Redesigning a small helical binder for a cupin protein, step by step

The target is a cupin type-2 domain-containing protein from Alphaproteobacteria.

Target sequence: MKKTILVLILSLFTANVYADSHVKRILSTSQTGMGNDIVYPTGKAKITAFEFTVPVGAPVTPHTHSFPVLIMIQQGEIELIHEGKTQVFKAGDAFVEDVGIVHESKNIGNVPVKAIVVAIGVEGQKIMTPVK

Starting binder sequence, 76 residues: MSEDEREFLKLLREMQGMIEFAQRILREMKENPGDEEFLEMARFMMDSVLRQFLRNAEELEEIWRRIERELRRGGR

Structure prediction before any mutation:
């Protein structure tokens, strides 16, 4: 009985020490969300990662990027509009935005959109350029 | 609840969230002076959100006129 209790305690201790681990692919792509090839920029690399939030009902107004931008949706539902086409992305989705193509989006859900944004950029170039 | 009333309340809830967002962004801009990339992105989102806030206000006024007319007819 004492040795059996000790083994159970040690088993519980080791289970509590080891967090669950897994590898889950979120994205593996050579193409943007529109299906165009992704091309890495040339020049001095500058990668910028940030958290991005869009309130319910709010847009991200028309803009372009000079280099690839990876978007990973953590919460909510966003509608992306580009060249008359519409795509919807939800929590758990990831995609790359096109270079040089005007796009806009809107939070179409009922909670704030939260995303991790990774600009695969070039030193001295802006992450986004607004369009009128 | 009518469709107009539901939409009216939805727009108000959106505007409340936009106010809270604007307050947070303004605070973060003050806390990060000289961070040009952050400030540029914060300004862009502030402009987007403030524009939508105004559009919501215009739509609220239009919906309110319809609700008011229905209330007046129901009272006669």
């Amino acid at each position: 009985m004492k040795k059996t209790i000790l083994v159970l305690i040690l088993s519980l201790f080791t289970a509590n020490v080891y967090a669950d681990s897994h590898v889950k692919r979120i994205l593996s792509t050579s193409q943007t969300g529109m299906g165009n090839d992704i091309v890495y920029p040339t020049g001095k690399a500058k990668i910028t990662a940030f958290e991005f939030t869009v309130p319910v009902g709010a847009p991200v107004t028309p803009h372009t990027h000079s280099f690839p931008v990876l978007i990973m949706i953590q919460q909510g539902e966003i509608e992306l509009i580009h060249e008359g086409k519409t795509q919807v992305f939800k929590a758990g989705d990831a995609f790359v935005e096109d270079v040089g193509i005007v796009h806009e989006s809107k939070n179409i859900g009922n909670v704030p959109v939260k995303a991790i944004v990774v600009a695969i950029g070039v030193e001295g170039q802006k992450i986004m350029t607004p369009v009128k | 609840m009518s469709e107009d009333e539901r939409e009216f309340l939805k727009l108000l809830r959106e505007m409340q969230g936009m106010i809270e967002f604007a307050q947070r962004i303004l605070r973060e801009m003050k806390e990060n002076p000289g961070d040009e990339e952050f400030l540029e992105m914060a300004r862009f989102m502030m402009d987007s959100v403030l524009r939508q806030f105004l559009r919501n206000a215009e739509e609220l006024e239009e919906i309110w006129r319809r609700i008011e007319r229905e209330l007046r007819r129901g009272g006669r």

Everything said here about structure and binding comes from computational prediction, and none of it has been measured in the laboratory.

Step 1 makes two substitutions in the starting design, E14S on helix 1 and F44L on helix 2. In the binder, Glu14 lies against the target's Val56 and Gly57, while Phe44 sits in a greasy pocket formed by the target's Val60, Thr61, His63, Met128 and Pro130. With both changes in place, predicted binding is much weaker, so the starting design remains the parent sequence. The model no longer places the binder reliably, which leaves no new contacts to interpret. A likely reason is that leucine, smaller than phenylalanine and not aromatic, fills that pocket less well, though the serine change may share the blame.

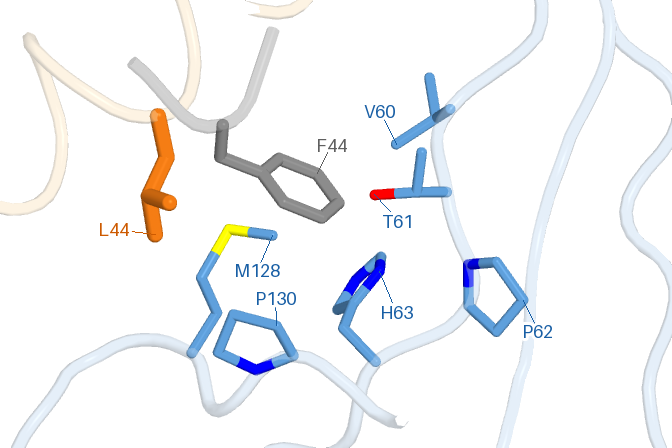
Close-up of F44L, with the old side chain in gray, the new one in orange and the target's residues, including Val60, His63, Met128 and Pro130, in blue. In every panel, a dashed line is a polar contact in that particular model; a bond that most other predictions lack is treated as absent in the text.

Step 2 pairs E37Y with R51P, both on helix 2. Glu37 forms a salt bridge with the target's Lys46, and Arg51 only grazes Thr61. The double variant is expected to reduce affinity by a wide margin, and the parent sequence stays as it was. Here too the binder's predicted position is too uncertain for its contacts to be read. Proline is a poor fit for the middle of a helix, so R51P may disturb the whole binding surface. Tyrosine also gives up the negative charge that faced Lys46, and the two effects cannot be separated.

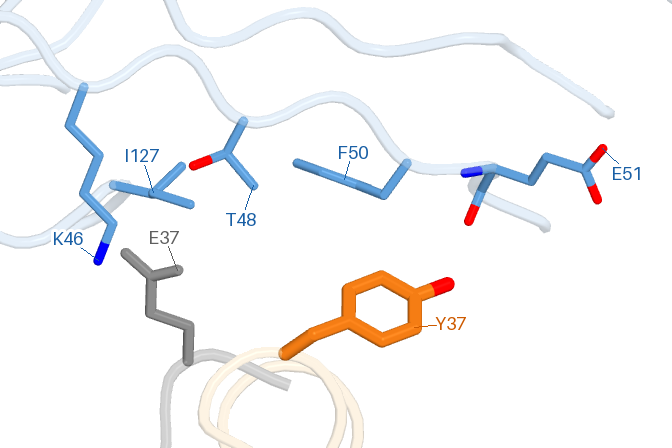
Close-up of E37Y, with the variant laid onto the earlier design's pose, near the target's Lys46, Thr48, Phe50 and Ile127.

Step 3 returns to position 37 with E37T and adds M45F, also on helix 2. Glu37 still holds its salt bridge to Lys46 in the parent, and Met45 rests against the target's Phe52 and Val60. Predicted binding is again much weaker, and the pair is dropped. This time the contacts are legible: Thr37 touches Ile127 instead of Lys46, and Phe45 keeps both of Met45's partners while adding Met128. Elsewhere, Glu14 loses Gly57, Met18 loses Ala58 and Met41 loses Phe52. Threonine has no charge to offer Lys46, which probably hurts, but the bulkier Phe45 could also have shifted its neighbors.

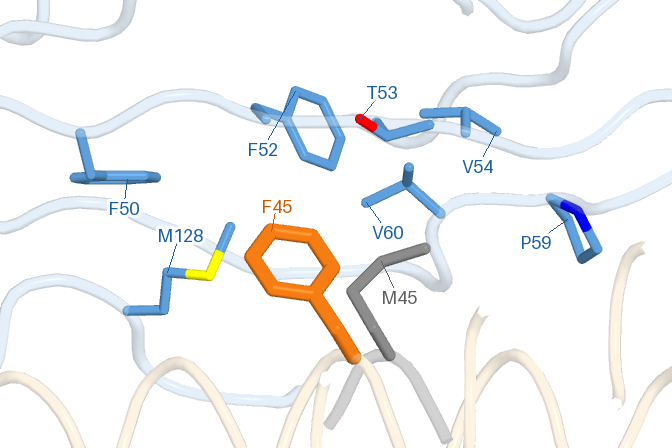
Close-up of M45F beside the target's Phe52, Val60 and Met128.

Step 4 tries E14Q on helix 1 together with M46L on helix 2. Glu14 touches Val56 and Gly57, whereas Met46 has no lasting contact with the target. Predicted affinity is about the same, and the parent sequence is kept. Gln14 still meets Val56 but not Gly57, and Met41 loses its contact with Phe52. Glutamine is close to glutamate in size and lacks its charge, so the result suggests that a charge at position 14 matters little.

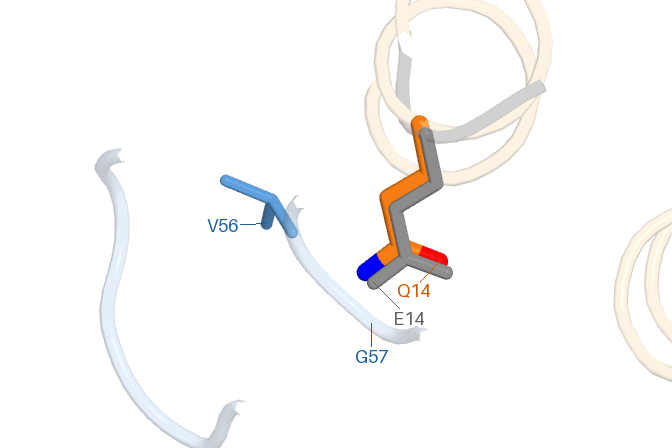
Close-up of E14Q near the target's Val56 and Gly57.

Step 5 changes two polar residues on helix 2, S48K and Q52M. Ser48 hydrogen-bonds with the target's Thr61, including its backbone, and Gln52 lies against Pro59. The outcome is a large predicted loss of affinity, and neither change is carried forward. The binder has no dependable placement in the model, so the new side chains cannot be assigned contacts. Lysine is much longer than serine and brings a positive charge, which may be hard to fit where a small residue sat. Q52M remains a possible contributor.

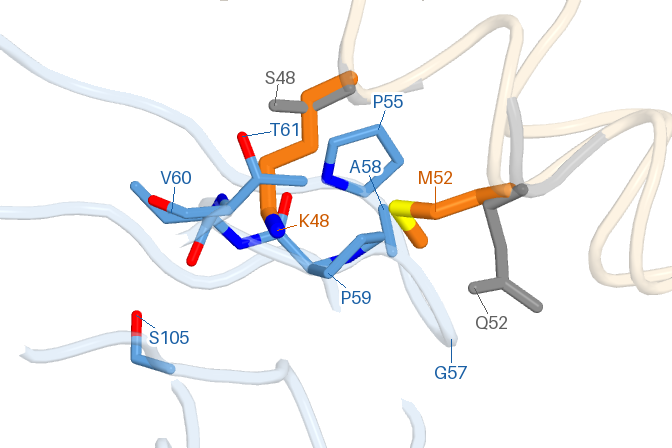
Close-up of S48K and Q52M, with the variant laid onto the earlier design's pose, near the target's Pro59, Val60 and Thr61.

Step 6 combines E37D on helix 2 with R72K near the end of the binder. Glu37 is the partner of Lys46, and Arg72 has no steady contact with the target. Little changes in predicted binding, so the parent sequence stands. Asp37 keeps the salt bridge to Lys46 and also touches Ile127, while Lys72, like the arginine before it, contacts nothing. Aspartate carries the same charge as glutamate on a shorter side chain, which probably explains why the swap is tolerated.

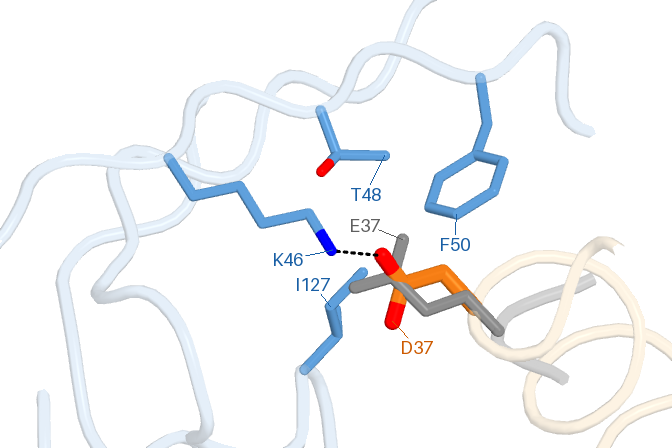
Close-up of E37D near the target's Lys46 and Ile127.

Step 7 uses E37D again, now with E40D one turn further along helix 2. In the parent, Glu37 pairs with Lys46, and Glu40 both rests against Lys126 and forms a salt bridge with it. The combination is expected to enhance affinity, and it becomes the new parent sequence. Asp37 holds Lys46 and touches Ile127, Asp40 keeps its salt bridge to Lys126, and the binder's Phe38 gains a contact with the target's Phe50. Both acids keep their charge in a shorter form, which suits the two lysines. Since E37D made little difference beside R72K, the gain may depend on E40D or on the pair, but no variant tests E40D alone.

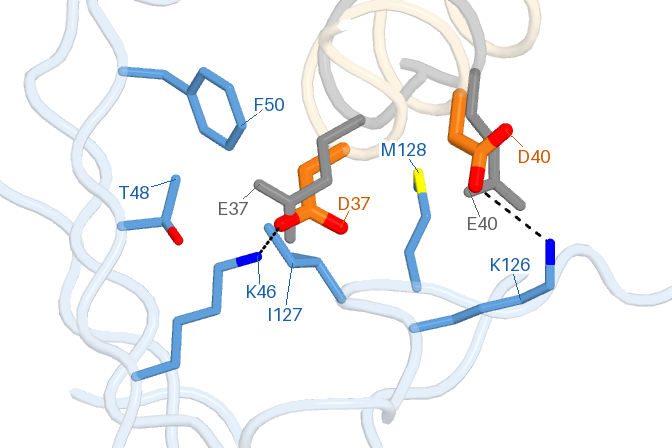
Close-up of E37D and E40D near the target's Lys46, Phe50, Lys126 and Ile127.

Step 8 starts from that new parent and applies M41G and Q52R on helix 2. Met41 now covers the target's Phe50, Phe52 and Met128, and Gln52 sits on Pro59. Predicted binding becomes much weaker, and the parent sequence is retained. The model gives no trustworthy position for this variant. Glycine has no side chain with which to cover the two phenylalanines, a plausible cause of the loss, although the added positive charge at position 52 may contribute.

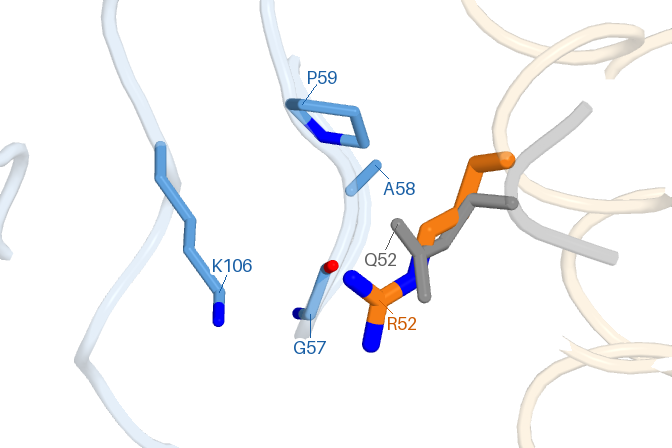
Close-up of Q52R near the target's Gly57, Ala58, Pro59 and Lys106.

Step 9 introduces F38L and S48Y. Phe38 touches Phe50, and Ser48 in this parent makes only slight contact with Pro59, Val60 and Thr61. The pair is expected to reduce affinity strongly, so it is set aside. Leu38 has no lasting contact with the target. Tyr48 gains broad contact with Phe52, Pro59, Val60 and Thr61, and Gln52 reaches Gly57 and Ala58, but Met18 loses Ala58 and Met45 loses Val60. More contact at one position has not meant better predicted binding; a side chain as large as tyrosine may crowd its neighbors here.

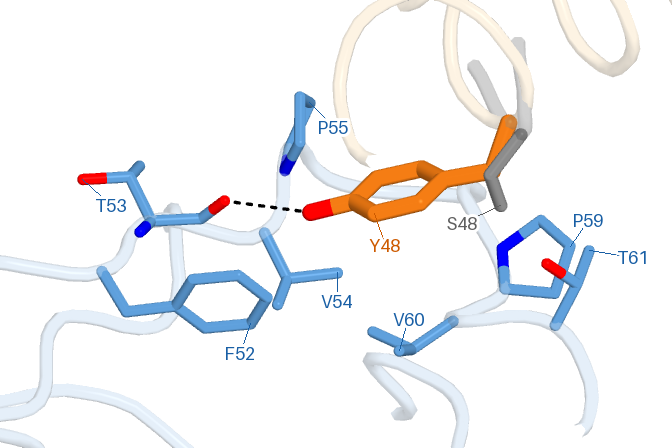
Close-up of S48Y near the target's Phe52, Pro59, Val60 and Thr61.

Step 10 tests a milder change at the same place, S48N, alongside R13S on helix 1. Ser48 brushes Pro59, Val60 and Thr61, and Arg13 has no steady target contact. Predicted affinity hardly moves, and the parent sequence does not change. Asn48 forms a hydrogen bond with Thr61 and rests against it, while Ser13 remains free of the target. Asparagine is polar and still fairly small, so it probably suits the spot beside Thr61, even if the added contact brings no visible benefit in this pairing.

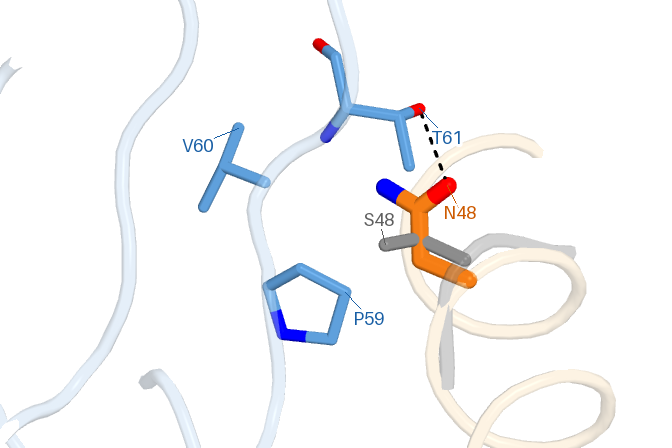
Close-up of S48N near the target's Pro59, Val60 and Thr61.

Step 11 reverses one of the accepted changes with D37E and adds R24E on helix 1. Asp37 has both its salt bridge to Lys46 and its contact with Ile127, and Arg24 only skims Thr53. Predicted binding is far weaker, so Asp37 and Arg24 stay. Glu37 retains Lys46 but no longer touches Ile127, and Glu24 touches nothing steadily. R24E replaces a positive charge with a negative one, which may matter, but the contacts do not show which substitution does the damage.

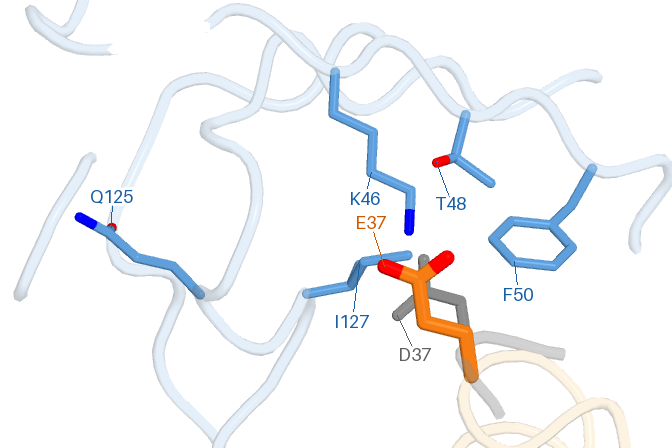
Close-up of D37E near the target's Lys46, Phe50 and Ile127.

Step 12 brings back S48N, this time with M41L. Met41 lies over Phe50, Phe52 and Met128, and Ser48 has its light touch around Thr61. The predicted affinity is essentially level with that of the parent sequence, which is kept. Leu41 still covers Phe50 and Met128 but misses Phe52, Asn48 again bonds to Thr61, and Phe38 loses Phe50. Leucine is greasy like methionine, which likely explains why the surface accepts it.

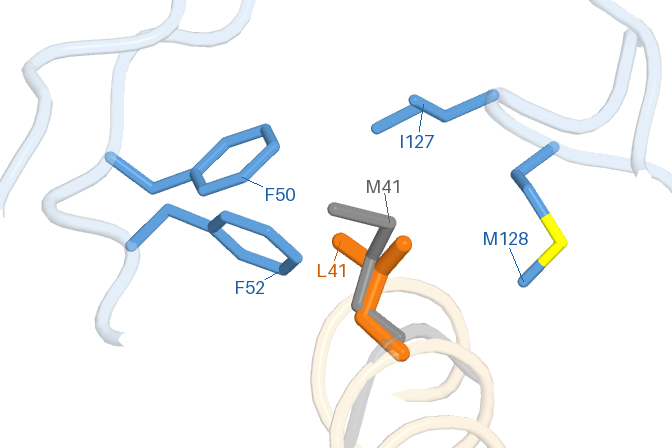
Close-up of M41L near the target's Phe50, Phe52 and Met128.

Step 13 places S48N beside I25A on helix 1. Ile25 has no steady contact with the target, and Ser48 is the same lightly touching residue as before. Predicted binding is stronger, and both substitutions enter the parent sequence. Asn48 makes its hydrogen bond to Thr61 and rests against it, while Ala25 stays clear of the target. The contacts do not fully explain the gain, because S48N formed the same ones in the two earlier pairings without improvement. I25A may help indirectly, but it was never tried alone.

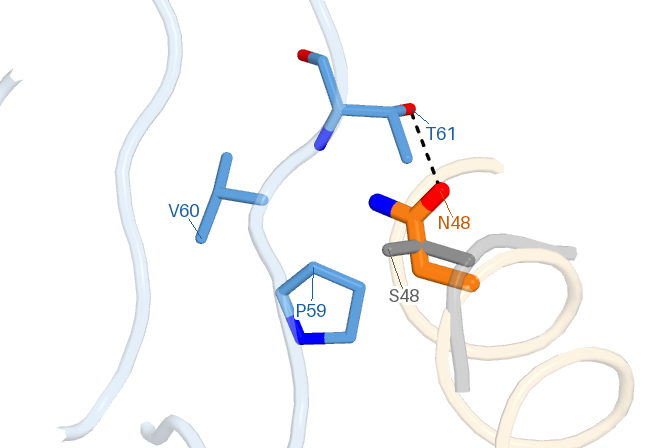
Close-up of S48N near the target's Pro59, Val60 and Thr61, here in the variant that also carries I25A.

Step 14 applies F21M on helix 1 and D37E on helix 2 to this newer parent. Phe21 meets Thr53 and Pro55, and Asp37 meets Lys46 and Ile127. Affinity is expected to fall sharply, and the parent sequence is left alone. Met21 keeps Pro55 but loses Thr53, while Glu37 keeps Ile127 but loses its salt bridge to Lys46. Losing that charge pairing is a reasonable suspect, as is the loss of an aromatic ring at position 21.

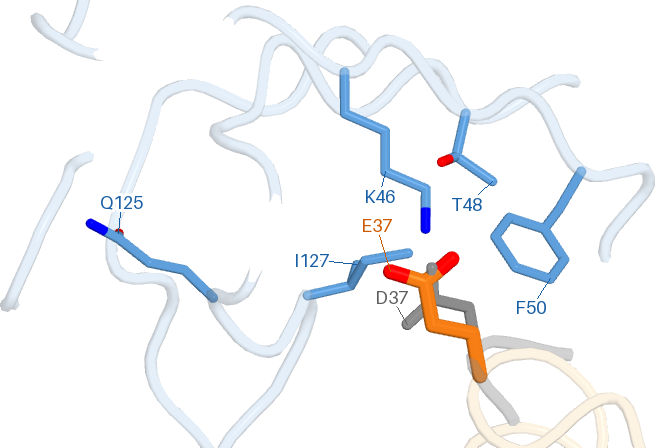
Close-up of D37E near the target's Lys46, Phe50 and Ile127, in the variant that also carries F21M.

Step 15 revisits E14Q, together with R6K on helix 1. Glu14 touches Val56 and Gly57, and Arg6 has no steady contact. Predicted binding is about equal to the parent's, and nothing is carried forward. Gln14 keeps Val56 and gives up Gly57, and Lys6 is as detached as Arg6 was. The similar size of glutamine and glutamate probably accounts for the small effect.

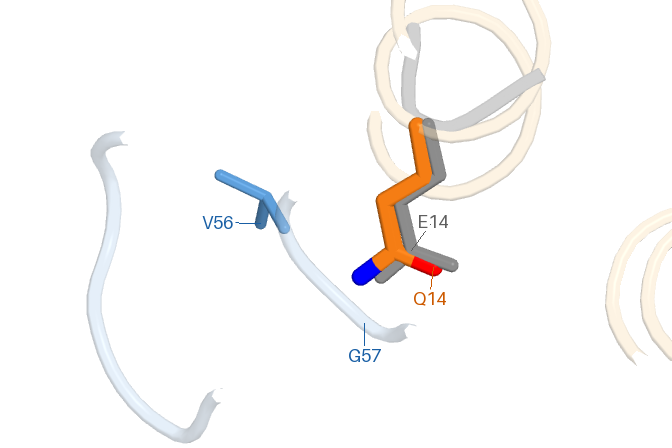
Close-up of E14Q near the target's Val56 and Gly57, in the variant that also carries R6K.

Step 16 pairs E14Q with S2T, in the loop at the start of the binder. Glu14 has its usual neighbors, Val56 and Gly57, and Ser2 touches nothing steadily. Once more the predicted affinity is practically unchanged, and the parent sequence stays. Gln14 contacts Val56 only, and Thr2 remains away from the target, in keeping with a position that tolerates the loss of its charge.

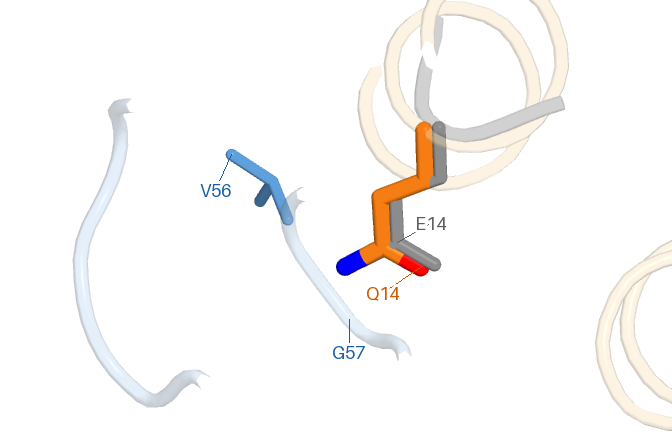
Close-up of E14Q near the target's Val56 and Gly57, in the variant that also carries S2T.

The best design is therefore the one reached at step 13, which differs from the start by I25A, E37D, E40D and S48N. It is predicted to bind more strongly than the starting design.

Final binder sequence: MSEDEREFLKLLREMQGMIEFAQRALREMKENPGDEDFLDMARFMMDNVLRQFLRNAEELEEIWRRIERELRRGGR

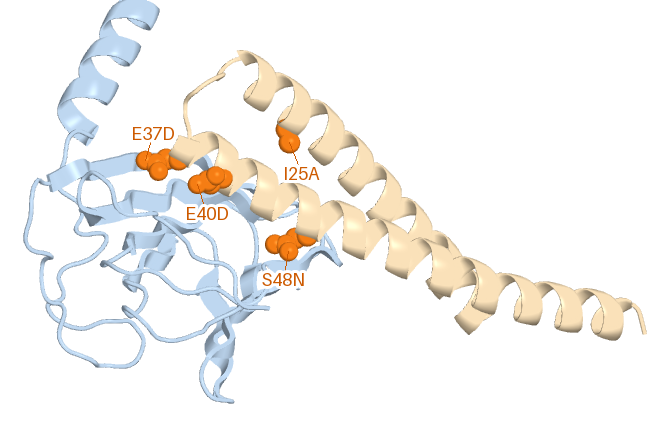
The whole final complex, with the target in pale blue, the binder in pale orange and the side chains that differ from the start shown as orange spheres.

What the predictions favor for this target is a helix that lays a greasy stripe across its strands and sets a few polar groups at the edges. On helix 2, Phe38, Met41, Phe44 and Met45 cover the target's Phe50, Phe52, Val60 and Met128. Position 41 accepts leucine, while glycine there came with a large loss. Phe44 has the widest set of neighbors, and its one replacement, leucine, also came with a large loss, though never alone. On helix 1, Phe21 sits against Thr53 and Pro55, and a large aromatic residue looks preferable there, with the same reservation.

Position 37 calls for an acid facing Lys46. Both uncharged replacements accompanied much weaker predicted binding. Aspartate looks the better acid in the later designs, although glutamate served in the starting one and each reversal had a partner change. An acid at position 40 can pair with Lys126, but that contact is not among the confident ones in the final design.

Position 48 favors a small polar residue beside Thr61: serine and asparagine are both accepted, whereas lysine and tyrosine appeared only in much weaker variants. Gln52, against Pro59, is best left alone on present evidence, since methionine and arginine both came with losses. Position 14 is forgiving toward glutamine. The predictions advise against proline or glycine within helix 2, loss of the charge facing Lys46, and bulk beside Thr61, while leaving open how much each change contributes by itself.